The starting design was a 115-residue nanobody directed at a DUF6968 family protein from Steroidobacteraceae, whose sequence here may represent a single domain. None of these binders was made or assayed, so every structure and outcome is computed.

Target: MLNRTFSYIDMNNDCHNVVAIIDAPKKLELPLNAPPGQPGAYACDFRVNGADLDIKGSAFGVDEFHAVLGAFRDLRLQLDALGDRIKFLDIAGWTGIPRMVTLGDSIEVQRRIEAVLDNEHKKRQDELTARRLAAESKEKR

Starting nanobody: QVQLVESGGALVQPGGSLRLSCAASGFTSSSYLMRWYRQAPGKEREWVAGMESDGSYISYEDSVKGRFTISRDDARNTVYLQMNSLKPEDTAVYYCNVILREWYWGQGTQVTVSS

This is the structural model for those sequences.
């Protein structure tokens, strides 16, 4: 069982502590007469306890990793719907759960999307370097 | 209350194509596994293709790779199996399967590949 506490501001502007929970993944039992040679199936349940939130669900996967990753993805999406009312580490609108890039149609599609993310990280690092160099030049004058 | 309704099965000549549909309803989960199975007369039901509800984790049984394509339409909550280059060995009842807490099956749709 995994958990994280968030701050949440309700419709009346009251602040609450709410707890998101992800349960351990479980292998689903095969039904009677299950076809032979089939891929496995796993479930991972999640919920948020506290305030007036109705956030819960289950993710399903071909193994434990797949099911757990699905639970994080779905939890993140439901928390995102709360906008700036949800806070983690005193940052409004931030859940601390990264957005996942999934396989989609092919490994090539996933790699292209991930390369876009890499390029954006590089641009940000280049901006920080340029700001540092500019500040250092100002100090020498 | 989970309901799965297959359609699109027909009689086709070898080398032909069909698109099967599976309309899904009666559940609220946004994350589930979708699979196609088939059962030829006198044989065990066998897995054909699968994907997660968001269109990811697509996989196929070896004998259909490159010929069959699984896909979905979010607006219609429908999963498709495009079957190309059909062979007599593909003759079977095709079943849609959704995996949530339990396994749910449709009624099946008959595909017959014969000259």
């Amino acid at each position: 069982m995994l958990n994280r506490t968030f701050s949440y501001i309700d419709m009346n502007n009251d602040c609450h502590n709410v707890v998101a929970i992800i349960d351990a993944p479980k292998k689903l039992e095969l039904p009677l007469n299950a076809p032979p040679g089939q891929p496995g199936a796993y479930a991972c349940d999640f919920r948020v306890n506290g305030a007036d939130l109705d956030i819960k669900g289950s993710a399903f996967g071909v193994d434990e990793f797949h099911a757990v990753l699905g639970a994080f993805r779905d939890l993140r999406l439901q928390l995102d719907a709360l906008g700036d009312r949800i806070k983690f580490l005193d940052i409004a609108g931030w859940t601390g759960i990264p957005r996942m890039v999934t396989l989609g149609d092919s490994i090539e599609v996933q790699r292209r999307i991930e390369a876009v993310l890499d390029n954006e990280h590089k641009k940000r690092q280049d901006e920080l370097t340029a700001r540092r160099l500019a500040a250092e030049s100002k100090e020498k004058r | 209350q989970v309901q799965l309704v297959e359609s699109g099965g027909a009689l086709v000549q070898p080398g032909g194509s069909l698109r099967l549909s599976c309309a899904a309803s009666g559940f609220t989960s946004s994350s589930y596994l979708m699979r196609w199975y088939r059962q030829a007369p006198g044989k065990e039901r066998e897995w054909v293709a699968g994907m997660e509800s968001d269109g990811s984790y697509i996989s196929y049984e070896d004998s259909v790779k490159g010929r069959f394509t699984i896909s979905r339409d979010d607006a219609r909550n429908t999963v498709y199996l495009q079957m190309n280059s059909l062979k007599p060995e593909d003759t079977a009842v095709y079943y849609c399967n959704v995996i949530l807490r339990e396994w749910y099956w449709g009624q099946g749709t008959q595909v017959t590949v014969s000259s």

Residues are numbered sequentially along each chain, without an antibody numbering scheme.

In CDR1, Ser31 and Leu33 lay against the target's strand residues Ala59 and Gly61, respectively, and Arg35 hydrogen-bonded to the target backbone at Pro39 and Gly40. CDR2 faced a target helix, with Glu52 and Asp54 forming salt bridges to Arg73 and Tyr57 resting on His66. In CDR3, Ile99, Leu100 and Arg101 met the target's Ala41, Phe60 and Asp45, respectively. Trp103 and the framework residues Tyr37, Arg45 and Trp47 covered a proline-rich target loop.

## Round 1: E52S/S56G

Together, these CDR2 substitutions were predicted to be advantageous, and they became the baseline. Glu52 had packed against the target's His66 and paired with Arg73, whereas Ser52 only grazed His66. Position 56 stayed in light contact with target Gly104 and now also brushed Leu103.

Meanwhile, the binder's Ser31 gained a backbone-to-backbone hydrogen bond with target Phe60 and hydrogen bonds to Arg73 and Asp74. A trimmer CDR2 may have let CDR1 settle more closely, although this round could not separate the two substitutions.

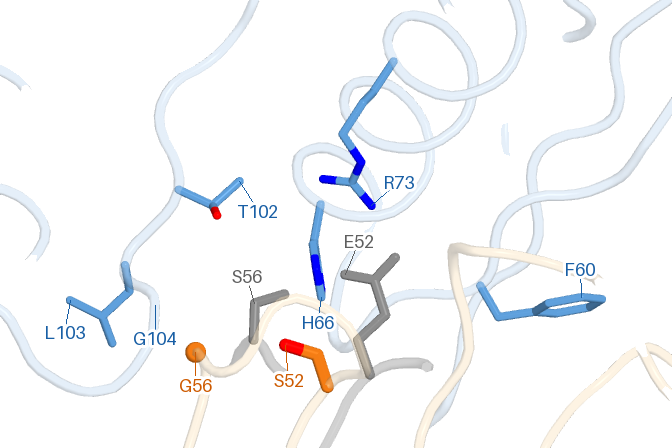
E52S/S56G near the target's Phe60, His66, Arg73 and Gly104, with old side chains in gray, new ones in orange and target residues in blue. The close-ups each come from a single predicted structure, whose polar contacts are dashed; only those that persist from model to model count as bonds in the text.

## Round 2: S31I

This CDR1 substitution was predicted to be tolerated, with no clear gain, so Ser31 stayed. Isoleucine kept the contact with target Ala59 and the backbone bond to Phe60. It gave up the hydrogen bonds to Arg73 and Asp74 and instead packed against Gly70 and Arg73. Nonpolar contact apparently made up for the polar bonds lost.

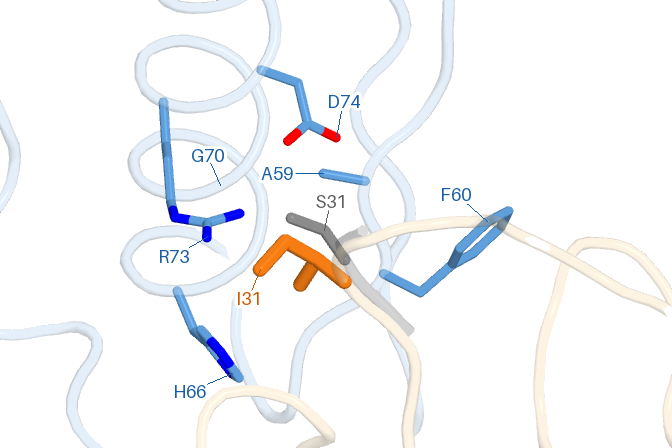
S31I with the target's Ala59, Phe60, Gly70, Arg73 and Asp74.

## Round 3: I99F/L100F

Placing two phenylalanines in CDR3 was predicted to be severely damaging, and the baseline was kept. Ile99 had rested on target Ala41 and Leu100 on Phe60, but the variant could not be placed reliably on the target. The rings may have been too bulky, though either one could have been responsible.

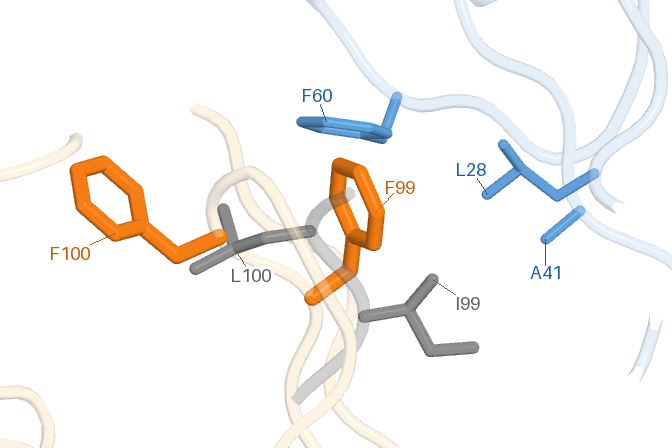
I99F/L100F laid onto the earlier design's pose, beside the target's Leu28, Ala41 and Phe60.

## Round 4: I99V

Shortening residue 99 in CDR3 was predicted to be advantageous, and Val99 entered the baseline. Where isoleucine had pressed on target Ala41, valine made only glancing contact with Leu28, Ala41 and Phe60.

The gains came elsewhere: the binder's Ser30 formed a backbone hydrogen bond to target Arg73, and Leu33 reached Val62. Removing one carbon probably eased the fit of the surrounding surface, even though it brought the binder's Arg101 near the like-charged target Lys26.

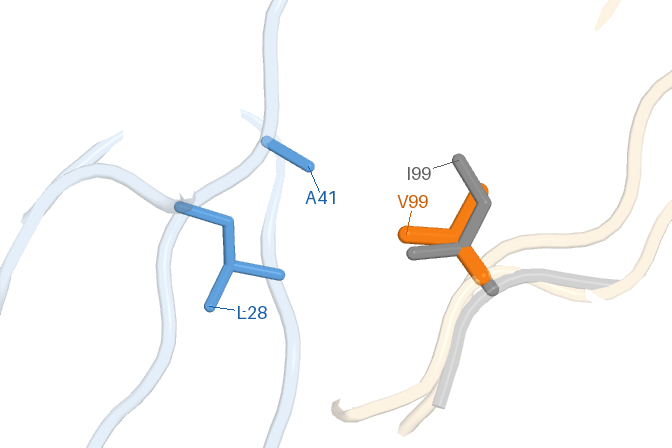
I99V next to the target's Leu28 and Ala41.

## Round 5: G56S

Returning serine to this CDR2 position was predicted to be highly damaging, so glycine remained. Gly56 had lightly touched the target's Leu103 and Gly104, and with serine no dependable pose emerged. Glycine may permit a backbone turn or close approach that this baseline needed. The requirement seemed to depend on context, since the starting design had docked with Ser56.

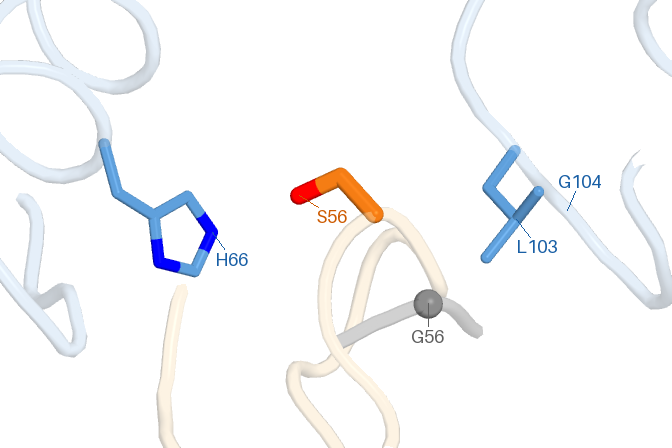
G56S with the target's His66, Leu103 and Gly104.

## Round 6: S30Q/S31F

The prediction for this CDR1 pair was that it would be tolerated, and the baseline did not change. Ser30 had hydrogen-bonded to target Arg73 and Asp74, while Gln30 merely skimmed Asp74. Phe31 lost serine's bonds to those same residues but spread over Ala59, Gly70, Arg73, Asp74 and Leu77, keeping the backbone bond to Phe60.

The binder's Leu33 also gained contact with Phe60, and Asp54 recovered a salt bridge to Arg73 that had lapsed since the start. Gains and losses appeared to cancel.

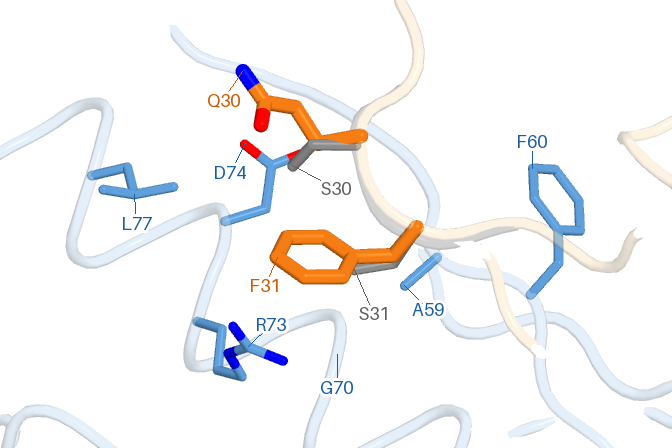
S30Q/S31F against the target's Ala59, Phe60, Gly70, Arg73, Asp74 and Leu77.

## Round 7: S31N/S52T

These substitutions in CDR1 and CDR2 were predicted to be strongly damaging and were dropped. Asn31 still met the target's Ala59, Phe60 and Arg73, but lost Gly70 and the hydrogen bonds to Asp74. Thr52 sat more firmly on His66 than serine had, and the binder's Leu33 came away from Val62. Asparagine may have fitted the helix poorly, or threonine's extra methyl may have shifted the binder; the pair left this unresolved.

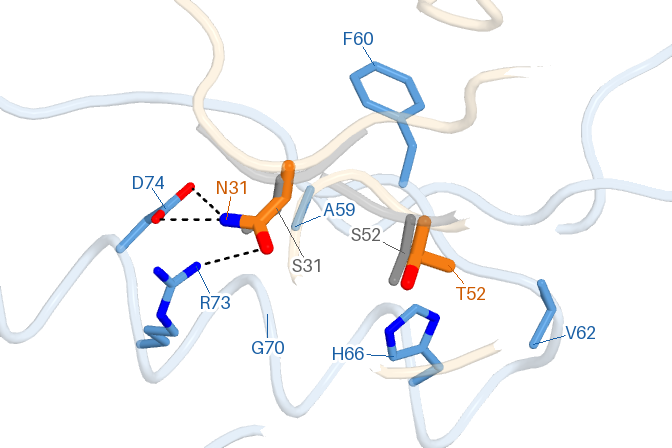
S31N/S52T among the target's Ala59, Phe60, Val62, His66, Arg73 and Asp74.

## Round 8: S52L

Leucine at this CDR2 position was predicted to be very damaging, and Ser52 was retained. Serine had only just reached target His66, and the leucine variant had no reliable docking position. Designs carrying glutamate or threonine here had also fared worse than their serine counterparts, though each differed at a second position. Space at this site was probably limited.

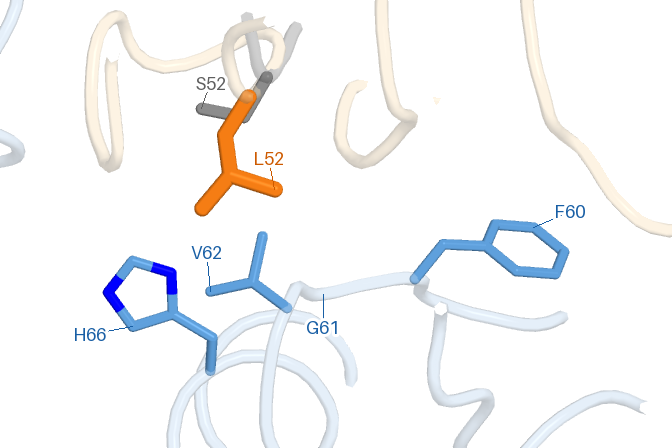
S52L near the target's Phe60, Gly61, Val62 and His66.

## Round 9: Y57L

Y57L, also in CDR2, was predicted to be damaging and was not adopted. Leucine touched the same target residues as tyrosine, Val62 and His66, while the binder's Ser31 lost contact with Gly70. A flat aromatic ring may cover the histidine better than a branched aliphatic chain, but the contacts alone explained little.

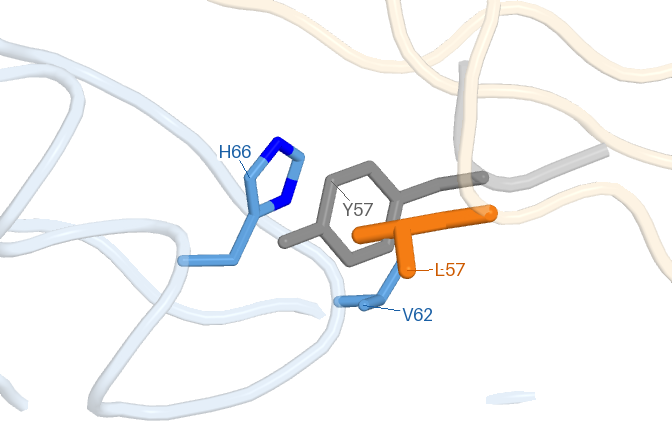
Y57L beside the target's Val62 and His66.

## Round 10: S30P

Proline at this CDR1 position was predicted to be advantageous and joined the baseline. It replaced serine's hydrogen bonds to target Arg73 and Asp74 with packing against Asp74. The binder's Leu33 gained Phe60 and Asp54 regained its salt bridge to Arg73, although Ser31 moved off Gly70.

The Leu33 and Asp54 contacts had also appeared in round 6 without a net benefit. Here Ser31 kept its hydrogen bonds, and proline's restricted backbone may have helped hold CDR1 in a suitable shape.

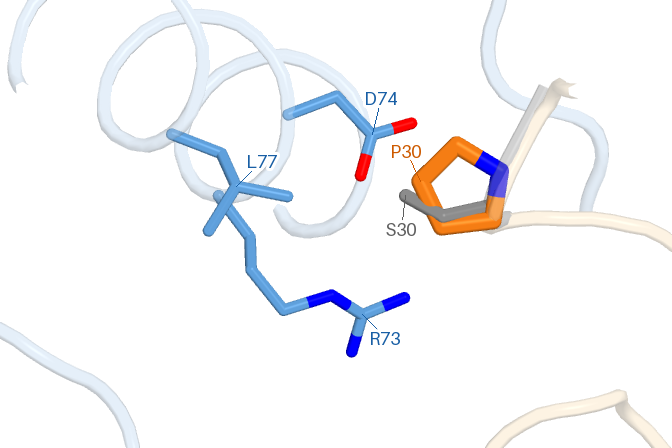
S30P with the target's Arg73, Asp74 and Leu77.

## Round 11: G55V

Adding a side chain at this CDR2 position was predicted to be damaging, leaving Gly55 in place. Valine turned a faint touch on target Gly104 into fuller packing, so lost contact did not explain the result. A beta-branched residue may have strained a turn that glycine adopts easily.

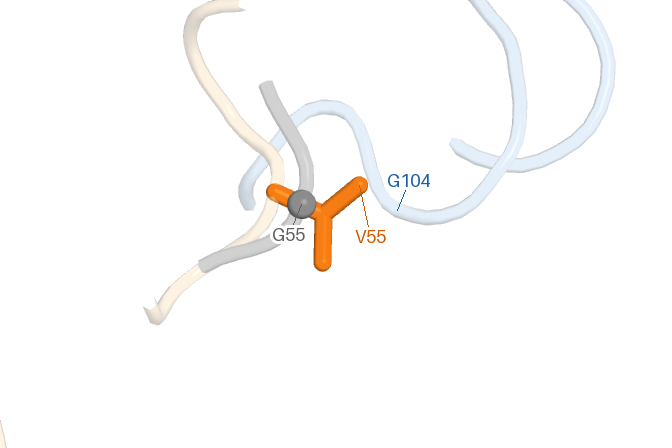
G55V next to the target's Gly104.

## Round 12: R35K

Although it preserved the charge, this CDR1 substitution was predicted to be severely damaging and was discarded. Arg35 had packed on target Pro39 and hydrogen-bonded to the backbone of both Pro39 and Gly40. Lysine kept only the bond to Pro39. The binder's Leu33 also left Phe60, and Tyr57 lost His66 while gaining Pro39. Arginine's broad guanidinium group probably anchored the loop in a way that a single amine could not.

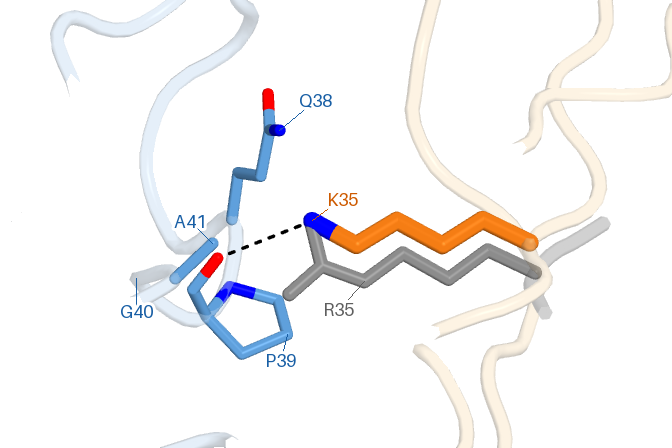
R35K at the target loop spanning Gln38, Pro39, Gly40 and Ala41.

## Round 13: R101Y

Tyrosine at this CDR3 position was predicted to be tolerated, without displacing the baseline. Arg101 had paired with target Asp45, hydrogen-bonded to Ser58 and lain against Phe60, at the cost of sitting near Lys26. Tyr101 hydrogen-bonded to Lys26 and Asp45 and packed broadly, including against Leu28, Ala43 and Phe60. Added packing and relief of repulsion seemed to offset the loss of the salt bridge and of the contact between the binder's Leu33 and target Val62.

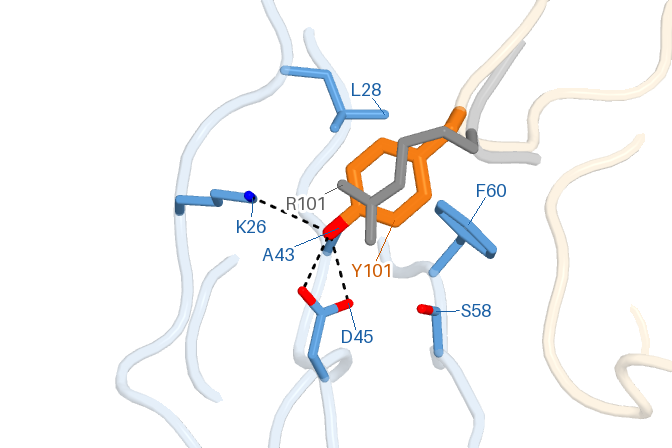
R101Y among the target's Lys26, Leu28, Ala43, Asp45, Ser58 and Phe60.

## Round 14: S31K/Y57Q

This combination across CDR1 and CDR2 was predicted to be heavily damaging and was not carried forward. Ser31 had bonded to the target's Phe60, Arg73 and Asp74, and Tyr57 had covered Val62 and His66. The variant gave no trustworthy pose. Lysine may have been repelled by Arg73, and glutamine removed an aromatic ring, but neither was tried alone.

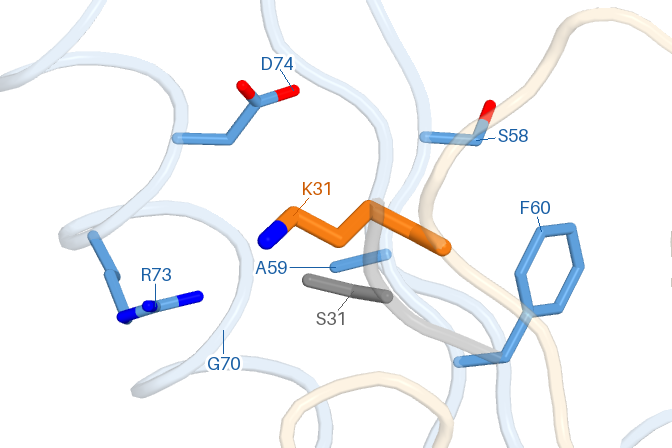
S31K with the target's Ser58, Ala59, Phe60, Gly70, Arg73 and Asp74.

## Round 15: Y32S

Reducing this CDR1 residue to serine was predicted to be damaging, so Tyr32 stayed. Both versions made only marginal contact with target Phe60, and the binder's Tyr37 gained packing against Gln38. These contacts did not account for the decline; Tyr32 may have supported the binder's own loops.

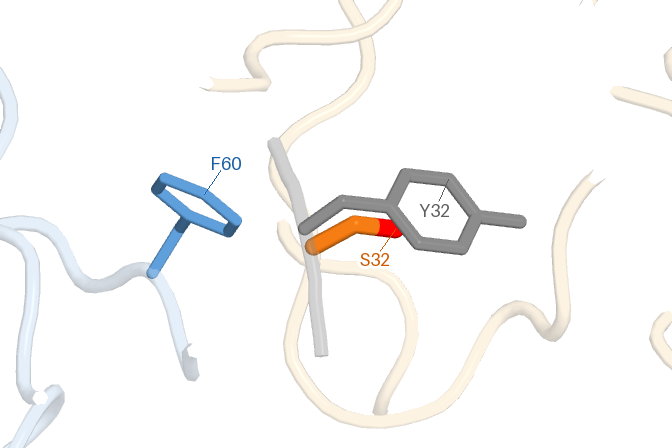
Y32S beside the target's Phe60.

## The final design

The best design was the baseline from round 10, carrying S30P/E52S/S56G/I99V. It was predicted to be a large improvement on the start, with moderate confidence in the modelled interface.

Final nanobody: QVQLVESGGALVQPGGSLRLSCAASGFTSPSYLMRWYRQAPGKEREWVAGMSSDGGYISYEDSVKGRFTISRDDARNTVYLQMNSLKPEDTAVYYCNVVLREWYWGQGTQVTVSS

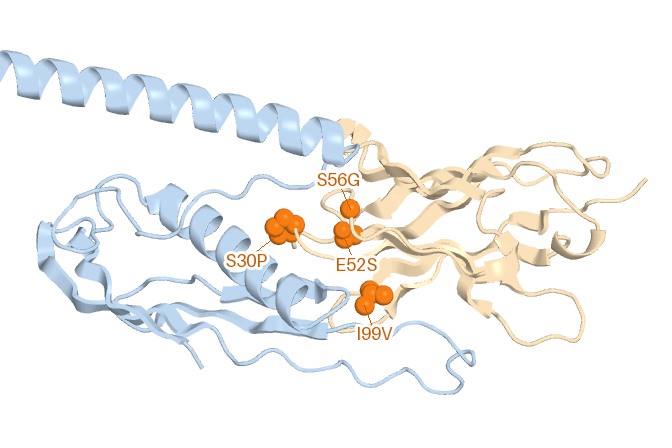
The whole final complex, with the target in pale blue, the binder in pale orange and side chains that differ from the start as orange spheres.

## What this target wants

The predictions favored a binder that joins the target's strand and helix through CDR1. Position 31 bonded to the backbone of target Phe60, and either serine's hydrogen bonds or the packing of isoleucine or phenylalanine suited the adjacent helix. Proline was preferred at binder position 30, arginine at 35 to grip the target loop, and tyrosine at 57 over target Val62 and His66. Arginine and tyrosine served about equally at 101, facing target Asp45. The binder's Leu33, Asp54, Trp103 and framework contacts also contributed to the modelled interface but were never varied.

Elsewhere, the predictions favored compact residues: Ser52, Gly55, Gly56 and Val99. They argued against enlarging these positions, placing phenylalanine at both 99 and 100, swapping Arg35 for lysine, or stripping the rings from Tyr32 and Tyr57. Asparagine and lysine at 31 remained suspect, having appeared only in damaging pairs.